# Editing a nanobody against a carboxypeptidase regulatory-like domain

Our target is a carboxypeptidase regulatory-like domain-containing protein from Natrialbaceae, or possibly one domain of it: MQIERSLVLEISRHEVPVGRPITVRVRDKGNNPIEGALVEAGSKRKQTDGRGRCEIAFRSPGFWKLVATKSPTERVRYRSASTLVRAIPRSTTDRRPRRVGPPTR

Our starting binder is this nanobody: QLQLVESGGGLVQPGGSLRLSCEASGFTFSDFFSGWYRQAPGKQRELVAFIIDTDSIIYADSVKGRFTISRDNAKNTVYLQMNSLRPEDTAIYYCAAVDASSDPPESYWGKGTPVTVSS

Structure prediction before any mutation:
């Protein structure tokens, strides 16, 4: 018999400049960190460490959906969690060009 | 054609309350992520509150316990109840809707409704 545990997806910022990483934390409702959770955002995939954390940065401005999942065990299945991040363009004070990602389609 | 129309902004004294409304046409809010952003003069637009799904609501830390977001699917309308207003809540409040079924997600914005909290 599997027990269902809900994932909780926390992020350090819901708005972040392009290229600036955010910290992602995945936990359960009891505030226990969830190691080895898969956090996906577009084509990016990251796994949480022993403290339930990973870092993600975004290459293009706009909204991005983050989804956390965890493979079930014999005893536990995990309900996924989602959240939203807005990647904003770099400020005008950071106008010096760098190797810019692909143009917006 | 997709449209978002905000209403309910205005001038209010500190400690007062306002209720913002955002009515959508051309799409159904229940199929989108939706909510509110705000922009104070000289500052970047920031998240206020957002509905991801029925059980997943995001609030900015600065508004938790004072603001409540809700959605009335029959009226295709998203609300922001703002209580215990402070001068730092002064901003233009924007309704936003995000179609997360796209990659990348598509977003739509209202024109904004101004809120001024001043004694």
């Amino acid at each position: 018999m599997q027990i269902e545990r809900s994932l909780v997806l926390e992020i350090s910022r819901h708005e972040v400049p392009v290229g600036r990483p955010i910290t992602v934390r995945v936990r359960d409702k009891g505030n226990n960190p969830i190691e080895g959770a898969l956090v996906e955002a577009g084509s990016k995939r990251k796994q949480t460490d022993g403290r339930g954390r990973c870092e993600i940065a975004f290459r293009s401005p706009g909204f991005w959906k983050l989804v956390a999942t965890k493979s079930p065990t014999e005893r536990v299945r995990y309900r996924s969690a989602s959240t939203l991040v807005r990647a904003i363009p770099r400020s005008t004070t950071d106008r010096r060009p760098r190797r810019v990602g692909p143009p917006t389609r | 054609q997709l449209q978002l129309v905000e209403s309910g902004g205005g001038l209010v004294q500190p400690g007062g309350s306002l209720r913002l409304s955002c009515e959508a046409s051309g799409f159904t809010f229940s199929d989108f992520f939706s909510g509110w952003y705000r922009q104070a003069p000289g500052k970047q637009r920031e998240l206020v509150a957002f509905i991801i799904d029925t059980d997943s609501i995001i609030y900015a830390d600065s508004v938790k316990g004072r603001f409540t977001i809700s959605r009335d699917n029959a009226k295709n309308t998203v609300y922001l109840q703002m209580n215990s207003l402070r001068p730092e809540d002064t901003a233009i409040y924007y309704c936003a809707a995000v179609d997360a079924s796209s990659d990348p997600p598509e977003s739509y914005w209202g024109k904004g409704t101004p809120v001024t909290v001043s004694s």

Let's look at the site. Target strands present F63, W64, K65 and L84, with H14, E15 and R86 alongside. The nanobody's CDR3 covers target residues 63 to 65, its CDR1 and CDR2 meet at target L84, and its framework reaches target H14, E15, F63 and R86. I number each chain sequentially, without an antibody scheme.

Every structure and outcome here is computed, and no binding has been measured.

## Design 1: A100E and P105W

We begin in CDR3, where A100 rests against target K65 and P105 against target F63 and W64. Here's my read on A100E with P105W: probably a loss in predicted affinity.

The variant has no reliable placement on the target, so contacts can't tell us why, or which edit is responsible. The starting design remains the running best.

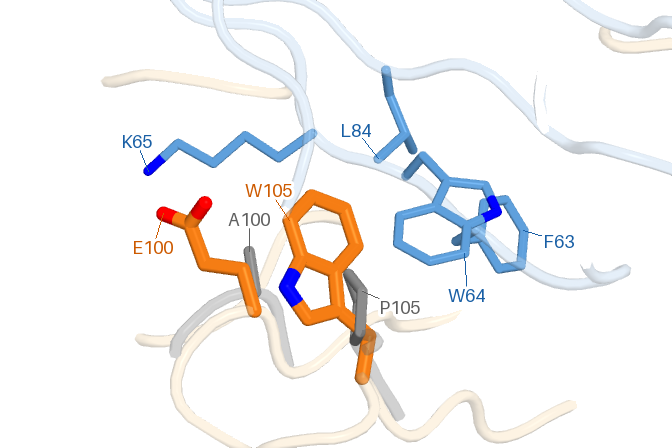
P105W and A100E, laid onto the earlier pose, with old side chains gray, new ones orange, and target F63, W64, K65 and L84 blue. These views use one predicted model apiece and draw its polar contacts as dashes; some don't hold up in repeat predictions, and the text doesn't count them.

## Design 2: P104R and P105M

Now take the two CDR3 prolines: both touch target W64, and P105 also touches target F63. The predicted outcome of P104R with P105M is a gain in binding.

The binder shifts, and M105 lies along target F63, W64 and K65, while R104 finds no lasting partner. Flexible methionine may follow this surface better, or losing the prolines may let the loop rearrange; we can't separate the edits. We carry both forward.

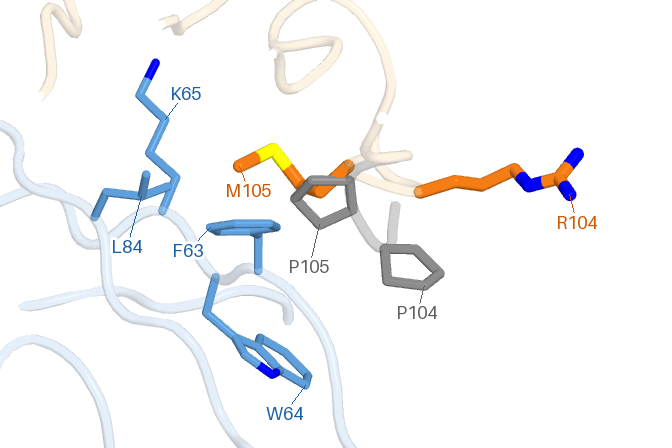
P104R and P105M near target F63, W64, K65 and L84, with the old binder laid onto the new pose.

## Design 3: D103F

Next door, binder D103 has no consistent contact with the target. The binder with D103F is predicted to be a far stronger hit than the running best.

The pose adjusts, and F103 settles against target E40, A41, G42, K65 and V67, with a backbone-to-backbone hydrogen bond to K65. Its neighbours join in: the A100 backbone bonds to target K65, while R104 bonds to the backbone of target P61 and leans on W64. I infer that the ring covers a patch where burying a charged aspartate would be costly, anchoring the loop. We keep D103F.

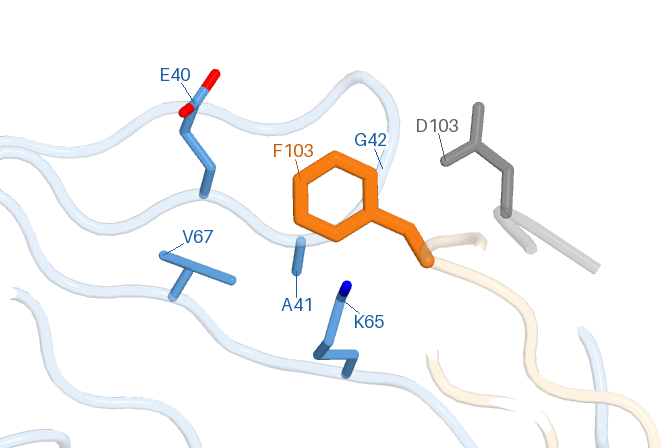
D103F beside target E40, A41, G42, K65 and V67, with the old binder laid onto the new pose.

## Design 4: F50L and A100I

Here we pair F50L in CDR2 with A100I in CDR3. F50 sits on target L84, and A100 makes that backbone bond to target K65. Together, the edits make the nanobody bind far worse in the prediction.

L50 still reaches target L84, but I100 only grazes target K65. The binder moves, and its I52 leaves target S82 and L84. Losing the ring or crowding the loop could each be the cause. We keep neither edit.

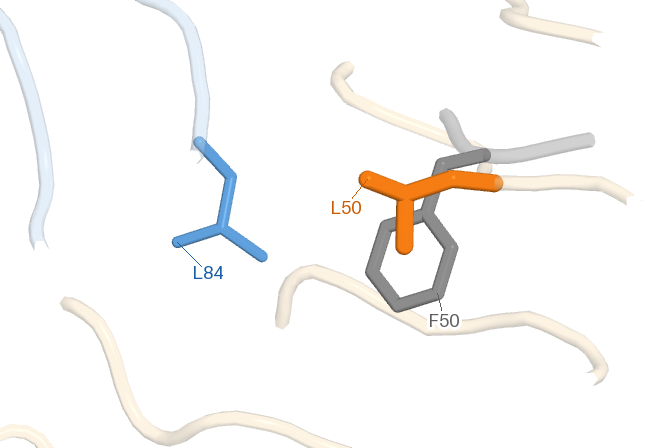
F50L beside target L84.

## Design 5: S56D and I58L

In CDR2, S56 skims target S82, and I58 rests on target H14. The model's output for S56D with I58L is impaired binding.

Both new residues retain those contacts, although binder I52 loses target T83. That offers little explanation, and the running best stands.

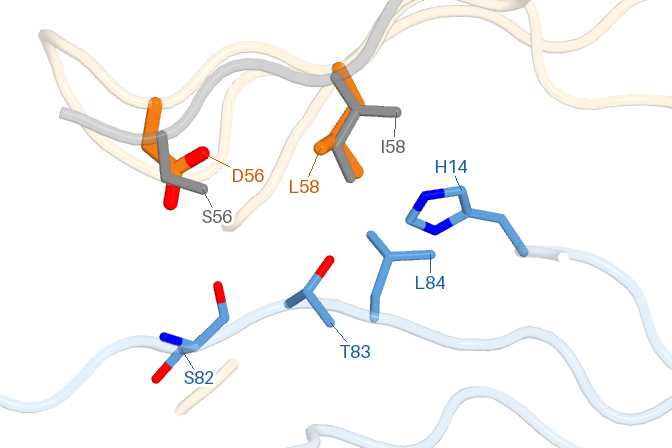
S56D and I58L near target H14, S82, T83 and L84.

## Design 6: F103L

Back to binder F103, whose ring lies against target E40, A41, G42, K65 and V67. With F103L, the binder is expected to bind much less tightly.

Leucine makes no sustained contact, the pose changes, and the hydrogen bonds from binder A100 and R104 disappear. Being hydrophobic apparently isn't enough here; the patch seems to need a broad, flat ring. F103 stays.

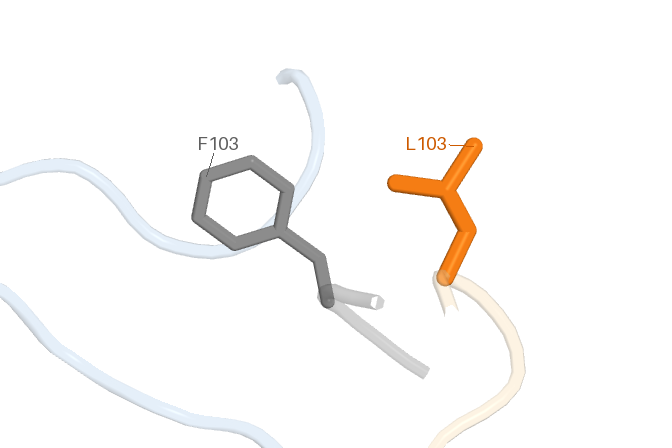
F103L, with the old binder laid onto the new pose and no target residue near enough to draw.

## Design 7: I52S

In CDR2, I52 lies across target S82, T83 and L84. My read on I52S: probably a large loss in predicted affinity.

Serine only brushes target S82. Binder D53 gains a salt bridge to target K65 and a hydrogen bond to S82, but these exposed polar contacts seem not to repay the lost hydrophobic cover. We retain I52.

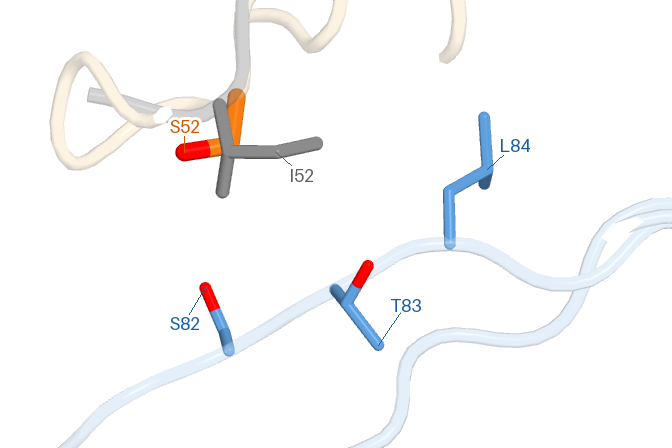
I52S beside target S82, T83 and L84.

## Design 8: F50S

This time we change binder F50, which touches target L84, on its own. The computed outcome of F50S is a large loss of binding.

Serine has no stable contact, and the binder shifts. Over in CDR3, F103 loses target E40 and A41, and A100 loses its bond to target K65. This suggests the F50 ring helps set the angle of the whole nanobody, and it stays.

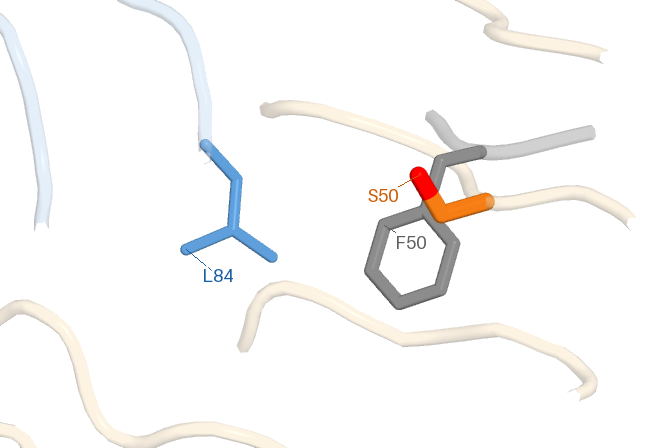
F50S beside target L84.

## Design 9: F33W and V98L

In CDR1, F33 touches target K65 and L84; in CDR3, V98 touches target F63. The binder with F33W and V98L comes out as a stronger predicted hit than the running best.

W33 keeps the old contacts and extends to target S82 and T83, while L98 stays on target F63. Binder I52 gives up target T83 and L84, and binder F103 picks up target W64. The larger side chains plausibly fill the interface better, though neither can take the credit alone. Both go forward.

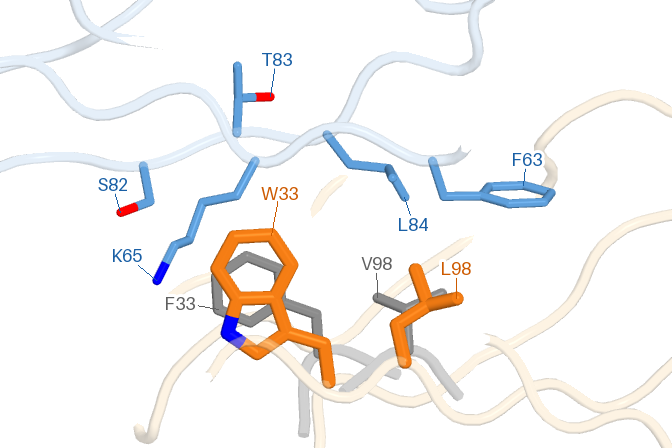
F33W and V98L near target F63, K65, S82, T83 and L84.

## Design 10: L98I and S107T

Binder L98 and S107, both in CDR3, lean on target F63. In the model, L98I with S107T makes the nanobody bind worse.

Both replacements still touch target F63, but binder F103 loses target W64. Isoleucine and threonine branch close to the backbone, which might nudge the loop, though the contacts don't settle the cause. We leave both edits behind.

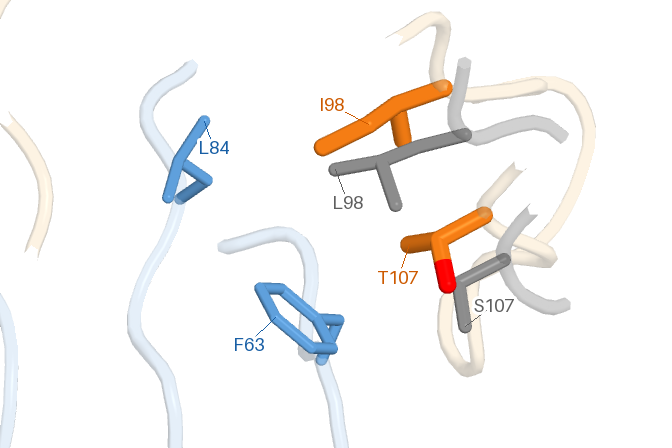
L98I and S107T near target F63 and L84.

## Design 11: I58Y and M105E

Binder I58 now touches target H14, T83 and L84. Binder M105 covers target F63, W64 and K65, with a backbone-to-backbone bond to F63. For I58Y with M105E, the model reports severely impaired binding.

No trustworthy arrangement of the complex emerges. A charge against the target's aromatic rings could be costly, as could tyrosine's bulk, but these are guesses. The running best is unchanged.

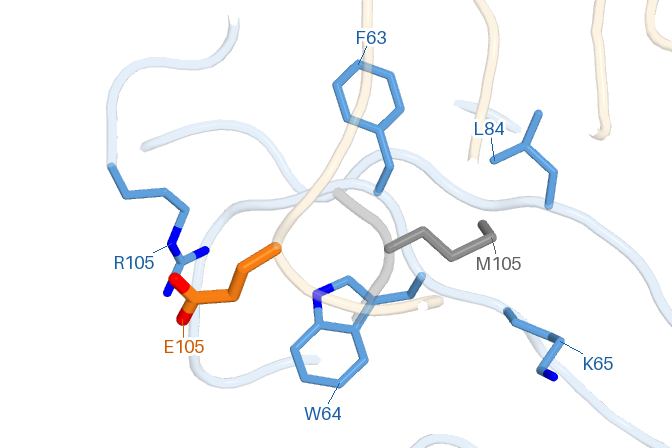
M105E, laid onto the earlier pose, near target F63, W64, K65, L84 and R105.

## Design 12: M105L and E106A

Beside binder M105, which lies along target residues 63 to 65, binder E106 just grazes target P103. With M105L and E106A, the binder is expected to bind less tightly.

L105 keeps methionine's partners and backbone bond, A106 has no steady partner, and binder F103 loses target W64. Perhaps branched leucine fits less comfortably, though the missing glutamate may matter too. Neither edit is kept.

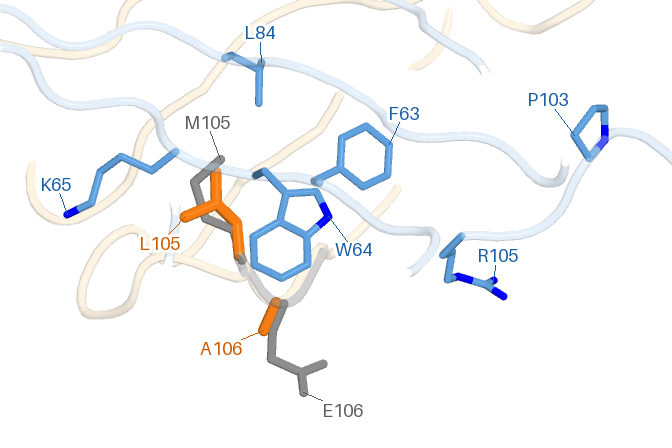
M105L and E106A near target F63, W64, K65, L84, P103 and R105.

## Design 13: F50Y and L98G

Binder F50 meets target L84, and binder L98 meets target F63. My read on F50Y with L98G is probably a large drop in modelled affinity.

Y50 adds hydrogen bonds to target H14, T83 and the L84 backbone. But G98 no longer holds target F63, and binder W33 trades target K65, S82 and T83 for F63. I suspect glycine leaves a gap that the tryptophan moves toward, although tyrosine could contribute to the loss. We stay with F50 and L98.

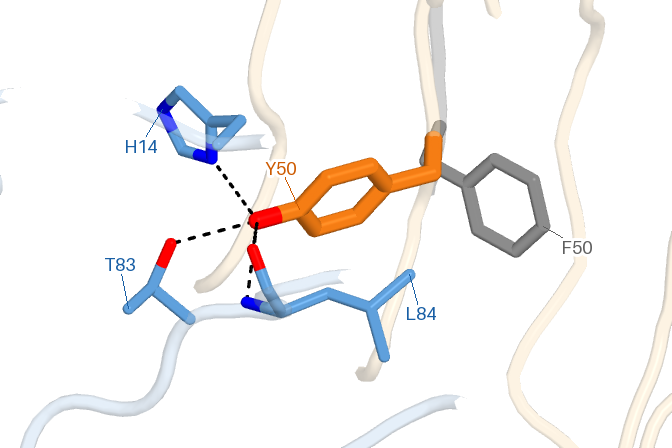
F50Y beside target H14, T83 and L84.

## Design 14: F103W and S107V

Binder F103 spans target E40, A41, G42, W64, K65 and V67, while binder S107 touches target F63. The predicted outcome of F103W with S107V is no real change in binding.

Both replacements preserve their contacts, including the backbone bond to target K65. The patch seems to accept either ring, unless the two edits offset each other. The running best keeps F103 and S107.

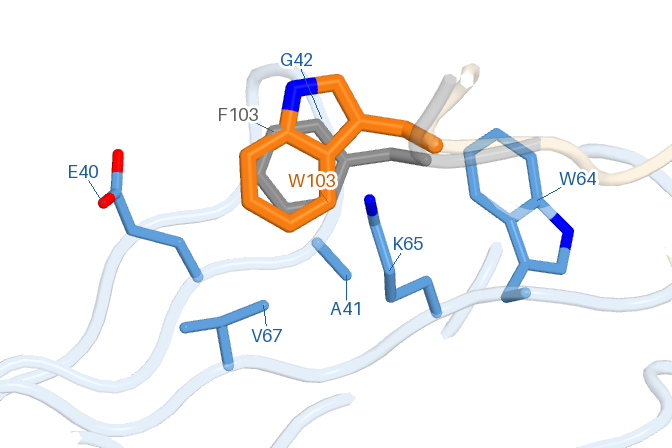
F103W beside target E40, A41, G42, W64, K65 and V67.

## Design 15: M105L and S107A

M105L returns, now with S107A. Both original residues touch target F63, and M105 also covers target W64 and K65. This binder is predicted to be a weaker hit than the running best.

The local contacts survive, yet binder F103 again loses target W64. Seeing that in both M105L designs makes leucine the likelier cause, though it is never tested alone. We keep neither edit.

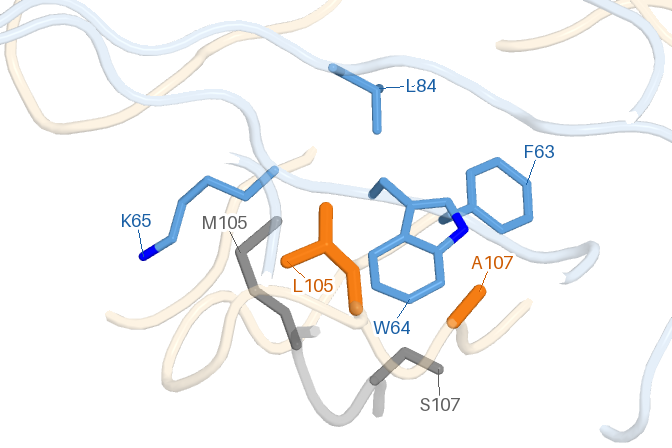
M105L and S107A near target F63, W64, K65 and L84.

## Design 16: W33N

In CDR1, W33 stretches from target K65 to S82, T83 and L84. By the model's account, W33N makes the nanobody bind far worse.

Asparagine scarcely reaches target K65. Binder A100 loses its bond to that lysine, and binder F103 loses target W64. Binder D53 again forms a salt bridge with target K65, which apparently can't replace a broad aromatic surface. W33 stays.

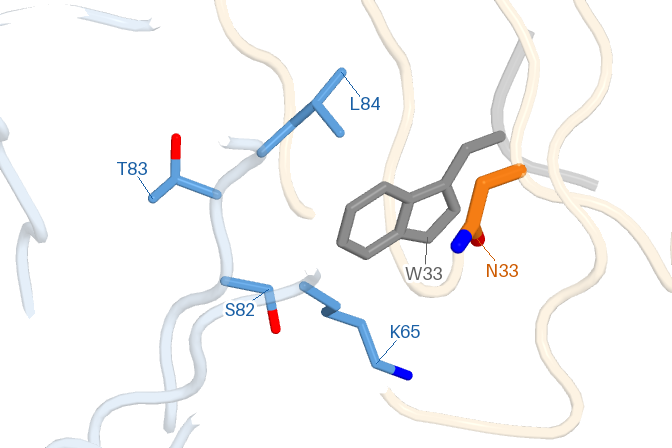
W33N beside target K65, S82, T83 and L84.

## What this target wants

The overall best is design 9, which carries F33W, V98L, D103F, P104R and P105M. Its interface is modelled with confidence, and it is predicted to bind far better than the start.

Here is its sequence: QLQLVESGGGLVQPGGSLRLSCEASGFTFSDFWSGWYRQAPGKQRELVAFIIDTDSIIYADSVKGRFTISRDNAKNTVYLQMNSLRPEDTAIYYCAALDASSFRMESYWGKGTPVTVSS

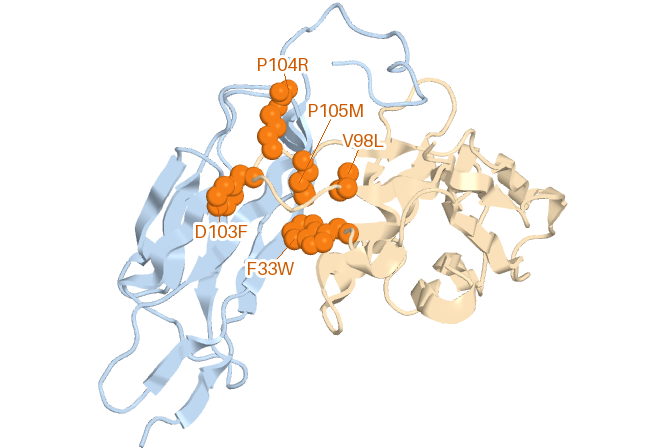
The whole final complex, with the target pale blue, the binder pale orange and the side chains changed from the start as orange spheres.

So what do the predictions favor? In CDR3, they favor an aromatic ring at binder position 103, covering target E40 to G42, K65 and V67. Phenylalanine serves and tryptophan appears tolerated, while leucine and aspartate fare far worse. Around that anchor, the loop bonds to the backbone of target F63 and K65. Flexible M105 and hydrophobic L98 suit the surface around target F63, and R104 reaches target P61 and W64, though the evidence for these binder residues comes from paired edits.

Over target S82 to L84, the predictions favor substantial nonpolar side chains on the binder: a large aromatic at 33, phenylalanine at 50 and isoleucine at 52. They argue against small polar residues at any of these positions. More tentatively, they disfavor enlarging binder A100, replacing I58 or M105, or putting glycine at 98. Throughout, they favor preserving close hydrophobic packing, since new hydrogen bonds and salt bridges do not rescue the designs that give it up.